The target was an antibiotic biosynthesis monooxygenase from Erythrobacteraceae: MIVVIGSFRIPPSMVDVMRPVMEAMMNGSRAEEGCIEYTYALDAFDPGLVRVIEKWRDKQALEAHLRTVHIAEWRAQCSALAVSDRELTGYETKDDGFHF

The starting binder was an antibody Fv: VH: EVQLVESGGGLVQPGGSLRLSCAASGFTISQIAMHWVRQAPGKGLEWVAYIWLLIDSTSYADSVKGRFTISADTSKNTAYLQMNSLRAEDTAVYYCARDDMFETLALDYWGQGTLVTVSS VL: DIQMTQSPSSLSASVGDRVTITCRASQSINVYLAWYQQKPGKAPKLLIYSASRLYSGVPSRFSGSRSGTDFTLTISSLQPEDFATYYCQQSGSPPETFGQGTKVEIK

Structure prediction before any mutation:
């Protein structure tokens, strides 16, 4: 399993404009066969900071994700809406973890 | 400054082997896809292969599958193309190029090319 | 494999002309098409990626567009340095493929 964790920033004044764009990206990604989780979450205390959590079945699923229509639309919108400070790190897990 | 420098081209007989190198500088190949593209004399561009080490992904053109192997060495920041069972139709200038799969999905930097000639 | 059909194979034009070159993909490649310029004896150089996005440092007279599987490169006012061969390339579905090329010559 591949876990992607990170963040990006949007201008705080653009959050409401960006919300439907983020929703479209999440819905498109969640419909991909190899997607286990795809979530954008607003930080409760840092206006304009968006937290990113993704889980992919394998590296091939992540590569397929990078060639989708919805990621191309996302990249274009990020450029137009001044998204900045994008930092994402991928981790390959050896097992499914443990549950609490 | 991003640079790519190909080497290892030359004259080889049909059925022979050759190994091309692409030395990269100004970036690390660990996160960037590296491609080989060839151009026969007076002809158009033909994509050959890529390697993307980040996710252990490779792909080959049908014309070279089973004969060519793309590889990379991150400690030398260098990509390679091992060419076996060479044929006259493999005669071309071989370019290496890089592809930022997270941004462009396109070949934004190219080397100067190295000539491979396959003839008896 | 996806075939890229590029047209015309060559054209003659004058400085200042508007030039259009087309590529058609045999299957959907979404927006993942790039345009390259190549001058004799030199490596290709990226002009347009993702069908319509201008690569950094490329003059604004170059533009790209898409309608379904039909893609167009436009040079709005041809300059002397634009006489070259142009290639499209799809990266939507490996194995990746180039069009056959379009040679733009002085009329």
């Amino acid at each position: 399993m591949i876990v992607v964790i990170g963040s990006f920033r949007i201008p705080p004044s653009m959050v409401d404009v960006m919300r439907p764009v983020m929703e479209a990206m999440m819905n498109g990604s969640r419909a991909e066969e190899g997607c286990i989780e795809y979530t954008y979450a607003l930080d409760a205390f840092d206006p304009g900071l968006v937290r990113v959590i993704e889980k992919w079945r394998d590296k091939q699923a992540l590569e397929a994700h990078l060639r989708t229509v919805h990621i191309a639309e996302w990249r274009a919108q990020c450029s137009a809406l001044a998204v900045s400070d994008r930092e994402l790190t991928g981790y390959e897990t050896k097992d499914d973890g443990f549950h609490f | 400054e991003v640079q790519l420098v190909e080497s290892g081209g030359g004259l080889v007989q049909p059925g022979g082997s050759l190994r091309l190198s692409c030395a990269a500088s100004g970036f690390t190949i660990s996160q960037i896809a590296m491609h080989w593209v060839r151009q026969a004399p007076g002809k158009g561009l033909e994509w050959v292969a890529y390697i993307w080490l980040l996710i252990d992904s490779t792909s080959y053109a049908d014309s070279v599958k089973g004969r060519f192997t793309i590889s990379a060495d991150t400690s030398k920041n260098t990509a390679y193309l091992q060419m076996n069972s060479l044929r006259a139709e493999d005669t071309a200038v071989y370019y290496c190029a890089r592809d930022d799969m997270f941004e462009t999905l396109a070949l934004d930097y190219w080397g100067q090319g190295t000539l491979v000639t396959v003839s008896s | 494999d996806i075939q890229m059909t590029q047209s015309p194979s060559s054209l003659s034009a004058s400085v200042g002309d508007r030039v259009t070159i087309t590529c058609r993909a045999s299957q959907s490649i979404n927006v993942y098409l790039a345009w390259y310029q190549q001058k004799p004896g030199k490596a290709p150089k990226l002009l347009i990626y993702s069908a319509s996005r201008l690569y950094s440092g490329v003059p604004s007279r170059f533009s790209g567009s898409r309608s379904g599987t039909d893609f167009t490169l436009t040079i709005s006012s041809l300059q002397p340095e634009d006489f070259a061969t142009y290639y499209c390339q799809q990266s939507g579905s490996p194995p990746e493929t180039f069009g056959q090329g379009t040679k733009v010559e002085i009329k």

The site centred on a helical stretch of the target from Lys59 to Ser79, beside strands bearing Val4 and Leu88. The heavy chain (HC) initially met Lys59, Glu63, Leu66, Arg67 and Arg75, while the light chain (LC) lay over Arg67 to Arg75. Antibody residues carry HC or LC and are numbered sequentially along each chain; unprefixed residues are the target's. Every structure and binding outcome here was computed rather than measured.

## Round 1: HC M101R

HC Met101, in CDR-H3, only grazed Glu63, Leu66, Arg67 and Arg75. The predicted binding call for M101R was a loss, so the starting design remained the running best. No reliable pose emerged, though a positive charge near two target arginines may have been unwelcome.

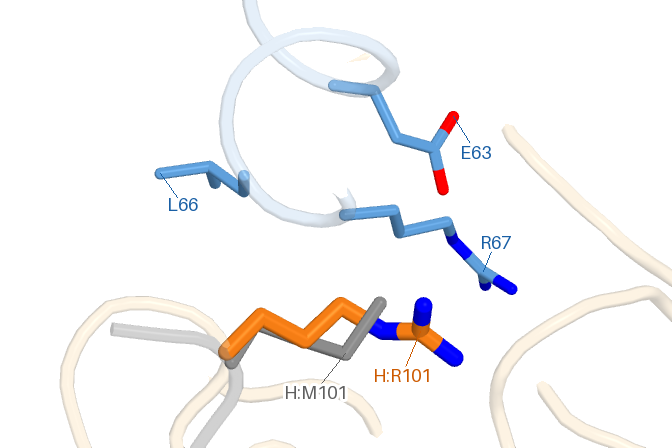
HC M101R near Glu63, Leu66 and Arg67, with the old side chain gray, the new one orange and target residues blue. Dashes in these pictures mark polar contacts in a single prediction; the text follows the consensus of the predictions, so the two can differ.

## Round 2: HC F102W, HC E103V, LC V31P

HC Phe102 rested on Leu66 and made a backbone hydrogen bond to Arg75. HC Glu103 brushed Arg75, and LC Val31 brushed Ala72. Together, the substitutions were predicted to help binding, and all were carried forward.

HC Trp102 kept the old contacts and reached Arg86, LC Pro31 settled against Ala72, and HC Val103 stayed peripheral. The added packing probably helped, but no single substitution could be credited.

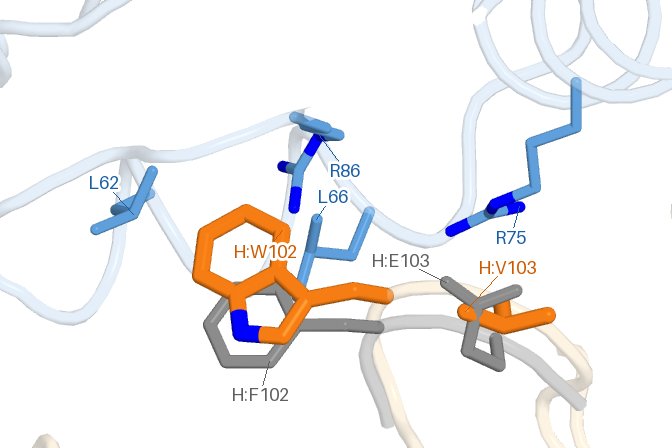
HC F102W and E103V with Leu62, Leu66, Arg75 and Arg86.

## Round 3: LC N30Y

LC Asn30, in CDR-L1, hydrogen-bonded to the Arg67 backbone and lay against Val69. Introducing N30Y brought a decline in predicted binding, and it was dropped. Tyrosine kept the Val69 contact but lost the hydrogen bond, suggesting that the short amide suited this exposed backbone better.

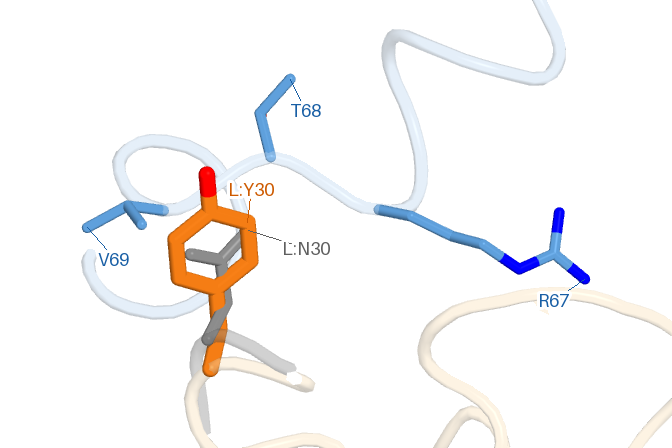
LC N30Y with Arg67, Thr68 and Val69.

## Round 4: HC L105Q

HC Leu105, in CDR-H3, leaned on Arg67. The computed call for L105Q was a large loss, and leucine stayed. Glutamine left Arg67 and hydrogen-bonded to Arg75, while LC Tyr32 lost its own bond to that residue. The amide apparently gave up useful packing only to compete with a neighbour.

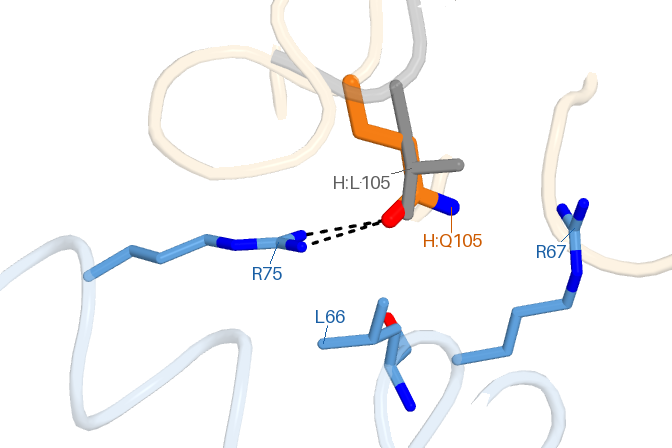
HC L105Q with Leu66, Arg67 and Arg75.

## Round 5: HC W102E

HC Trp102 lay against Leu66 and Arg86, its backbone bonded to Arg75. For this binder, W102E was predicted to be roughly binding-neutral and was not adopted. Glutamate kept the backbone bond and formed a salt bridge with Arg86, which plausibly offset the lost packing.

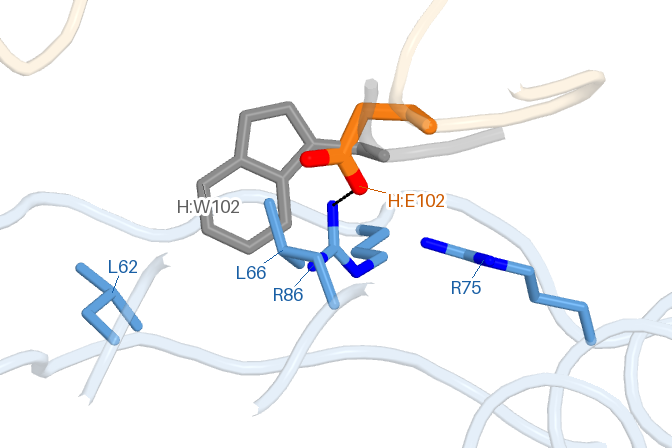
HC W102E with Leu62, Leu66, Arg75 and Arg86.

## Round 6: LC S91L

LC Ser91, in CDR-L3, hydrogen-bonded to Arg67 through its backbone. Introducing S91L produced essentially no shift in predicted binding, so serine stayed.

Leucine made the same bond, which needs no particular side chain. Elsewhere, HC Ile55 gained a backbone hydrogen bond to Lys59, while the bonds from HC Tyr50 to Arg67 and HC Trp102 to Arg75 disappeared.

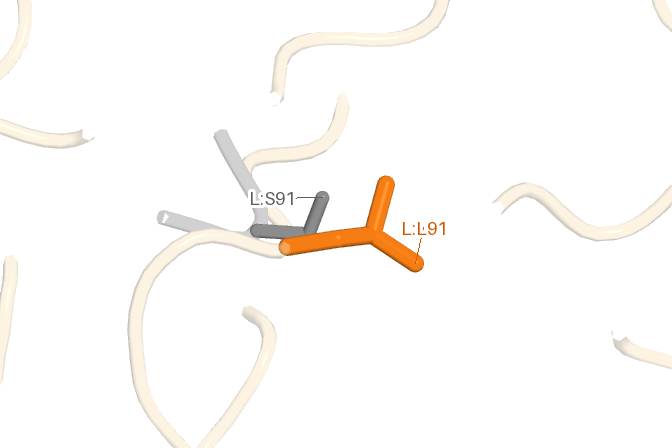
LC S91L, with no target residue close enough to be drawn.

## Round 7: HC L54G, LC G92N, LC P94E

HC Leu54, in CDR-H2, had no consistent target contact. In CDR-L3, LC Gly92 skimmed Arg67 and LC Pro94 packed against it. The predicted call for the combination was a loss, leaving the running best unchanged.

LC Glu94 formed a salt bridge with Arg67 but sat close to the like-charged Glu63. HC Gly54 and LC Asn92 made only glancing contacts. Hydrogen bonds from HC Tyr50 and LC Asn30 to Arg67, and from HC Trp102 to Arg75, were lost. Repulsion may have contributed, though its effect was not isolated.

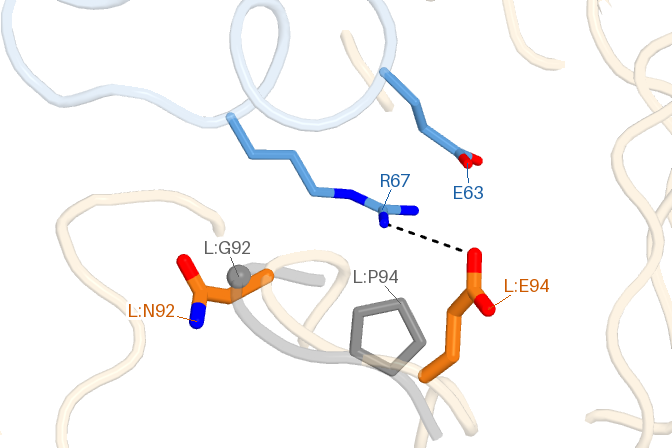
LC P94E and G92N with Glu63 and Arg67.

## Round 8: HC W102V, LC Y32I, LC P94W

HC Trp102 contacted Leu66, Arg75 and Arg86, and LC Pro94 rested on Arg67. LC Tyr32 lay along Arg67, Thr68 and Ala72, hydrogen-bonding to Arg75 and to the backbone of Leu66, Thr68 and Ala72. These substitutions were predicted to hinder binding severely, and none was kept.

No dependable pose was obtained. Removing the well-connected tyrosine was a plausible cause, but the other substitutions could equally have contributed.

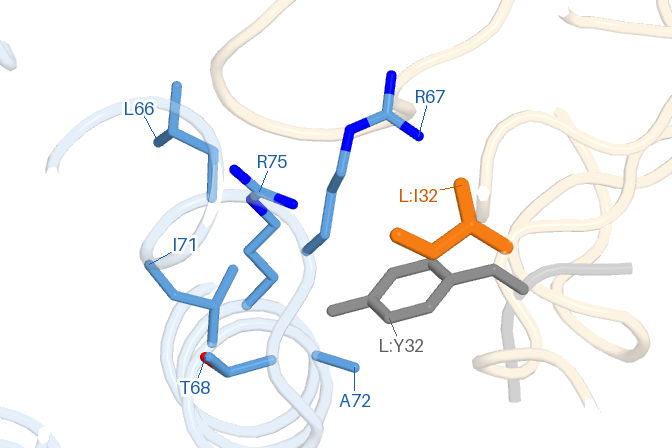
LC Y32I with Leu66, Arg67, Thr68, Ile71, Ala72 and Arg75.

## Round 9: LC P94L

LC Pro94 still sat against Arg67. Introducing P94L gave an improvement in predicted binding, and this became the running best.

Leucine also packed against Arg67. Across the interface, HC Leu54 now met Leu88 and HC Ile55 made a backbone hydrogen bond to Lys59, although HC Tyr50 lost its bond to Arg67 and HC Trp102 its bond to Arg75. Replacing the rigid proline may have let the Fv settle toward the strands.

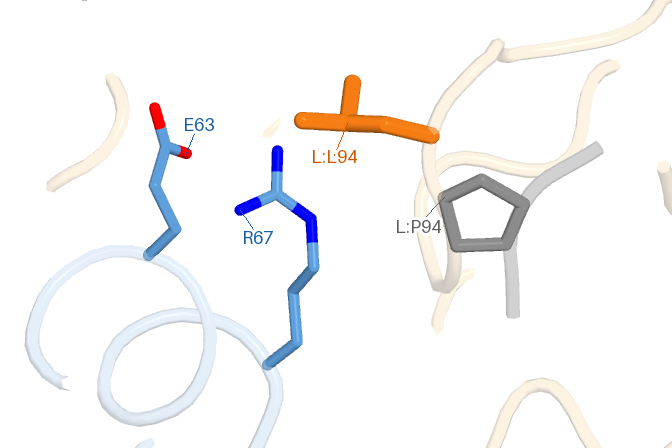
LC P94L with Glu63 and Arg67.

## Round 10: HC W102L

HC Trp102 now spanned Leu66, Arg86 and Leu88. The computed binding call for W102L was a loss, and tryptophan was retained.

Leucine held Leu66 and regained the backbone bond to Arg75, but reached neither Arg86 nor Leu88. HC Gln31 and HC Leu54 also let go of Leu88, and HC Trp52 of Leu62. Gains elsewhere, including salt bridges from HC Asp56 to Lys59 and LC Glu96 to Arg67, apparently could not compensate.

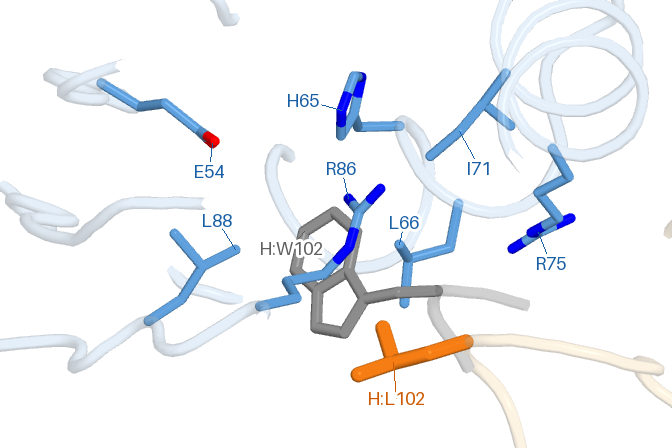
HC W102L with Leu66, Ile71, Arg75, Arg86 and Leu88.

## Round 11: LC S91L

LC Ser91 still bonded to Arg67 through its backbone, now with LC Leu94 nearby. In this setting, S91L was predicted to be about binding-neutral and was set aside. The bond persisted, again suggesting that the main chain did the work here.

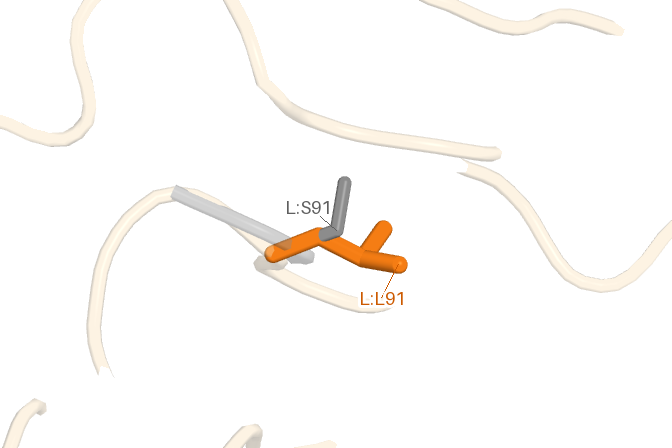
LC S91L, without any target residue near enough to show.

## Round 12: HC W102Y

HC Trp102 covered Leu66, Arg86 and Leu88. Introducing W102Y gave a large improvement in predicted binding, making a new running best.

Tyrosine covered the same residues, and HC Tyr50 recovered its hydrogen bond to Arg67. The slimmer ring with its polar tip may have fitted this partly greasy, partly charged patch better, although the contacts alone hardly explained so large a gain.

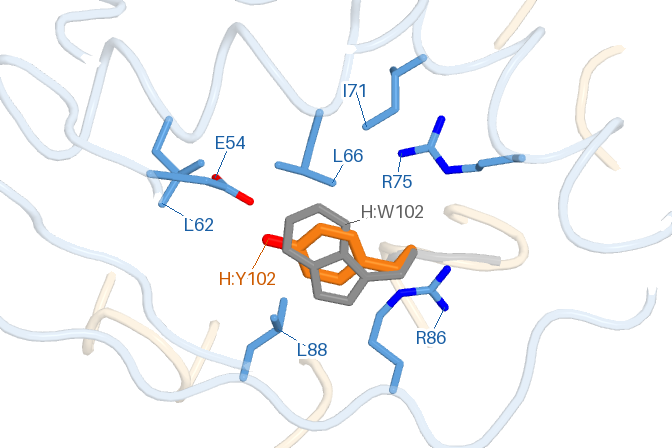
HC W102Y with Leu62, Leu66, Arg75, Arg86 and Leu88.

## Round 13: HC Y102N, HC V103L, LC R53L

HC Tyr102 bridged Leu66, Arg86 and Leu88, while HC Val103 grazed Arg75 and Arg86. LC Arg53, in CDR-L2, rested on Ala76. The predicted call for these substitutions was a large loss, and they were discarded.

HC Asn102 packed against and hydrogen-bonded to Arg86 but missed both leucines. HC Leu103 remained marginal, LC Leu53 kept Ala76, and LC Pro31 picked up Ala72. HC Leu54 lost Val4 and Leu88, and HC Tyr50 its bond to Arg67. Lost hydrophobic packing was a likely cause, though no substitution could be singled out.

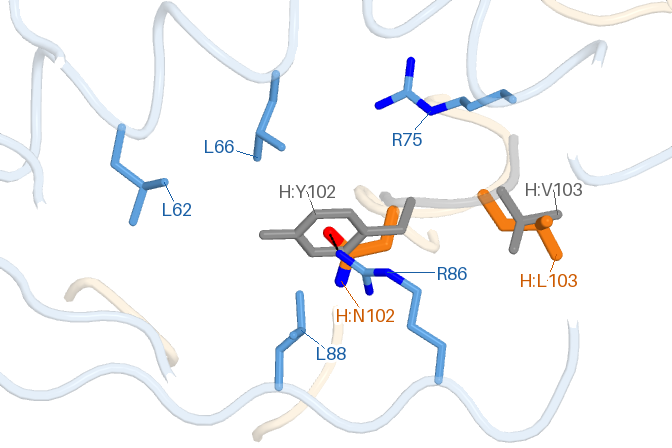
HC Y102N and V103L with Leu66, Arg75, Arg86 and Leu88.

## Round 14: HC M101F, LC R53M, LC G92D

HC Met101 by now lay against Leu66, its backbone bonded to Arg75. LC Arg53 touched Ala76, and LC Gly92 skimmed Arg67. The combination was predicted to hinder binding and was not kept.

Each replacement preserved its predecessor's contacts, yet Arg67 lost its hydrogen bonds with HC Tyr50 and LC Asn30 and its packing with LC Leu94. That disturbance probably mattered, but its source was unclear.

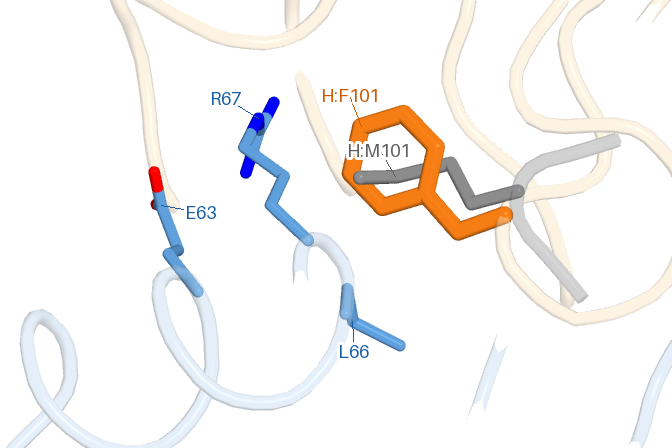
HC M101F with Glu63, Leu66 and Arg67.

## Round 15: HC Y102H

HC Tyr102 lay across Leu66, Arg86 and Leu88. Introducing Y102H caused a steep decline in predicted binding, so tyrosine stayed.

Histidine kept Arg86 and Leu88 but lost Leu66. LC Glu96 gained a salt bridge to Arg67, while HC Tyr50 lost its hydrogen bond there. The smaller, more polar ring seemed unable to span helix and strand.

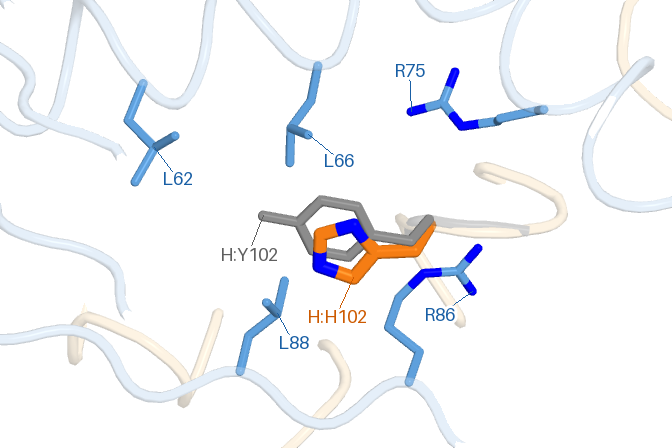
HC Y102H with Leu62, Leu66, Arg75, Arg86 and Leu88.

## What the target wants

The best design overall came from round 12: VH: EVQLVESGGGLVQPGGSLRLSCAASGFTISQIAMHWVRQAPGKGLEWVAYIWLLIDSTSYADSVKGRFTISADTSKNTAYLQMNSLRAEDTAVYYCARDDMYVTLALDYWGQGTLVTVSS VL: DIQMTQSPSSLSASVGDRVTITCRASQSINPYLAWYQQKPGKAPKLLIYSASRLYSGVPSRFSGSRSGTDFTLTISSLQPEDFATYYCQQSGSLPETFGQGTKVEIK

It carried HC F102Y, HC E103V, LC V31P and LC P94L. Its modelled interface was confident, and its predicted binding was far better than at the start.

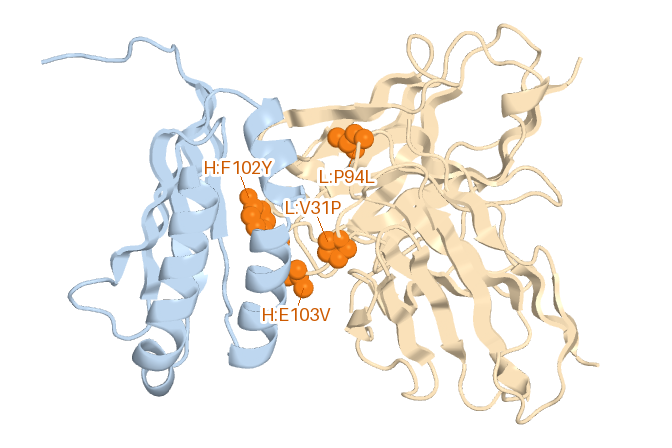
The final complex, with the target pale blue, the binder pale orange and side chains that differ from the start as orange spheres.

The predictions favored a binder that joined the helical face to the neighbouring strands. HC 102 was best as tyrosine, spanning Leu66, Arg86 and Leu88. Tryptophan was serviceable and glutamate matched it in an earlier background, but leucine and histidine fell short. In the final model, HC Leu54 extended the hydrophobic cover over Val4 and Leu88 to Gly90, while HC Trp52, Ile55 and Met101 packed along the helix.

Around Arg67, the predictions favored nonpolar packing from leucines at HC 105 and LC 94, with the small amide of LC Asn30 bonding to the target backbone. LC Tyr32 supplied both a ring and hydrogen bonds, and HC Tyr50 and Ser57 gave Glu63 hydroxyl partners. LC 91 accepted serine or leucine.

The models argued against arginine at HC 101, glutamine at HC 105 and tyrosine at LC 30 and, less certainly, against an acid near Glu63 or replacing LC Tyr32. New salt bridges never came with a predicted gain, so preserving packing and existing hydrogen bonds looked more promising than adding charge.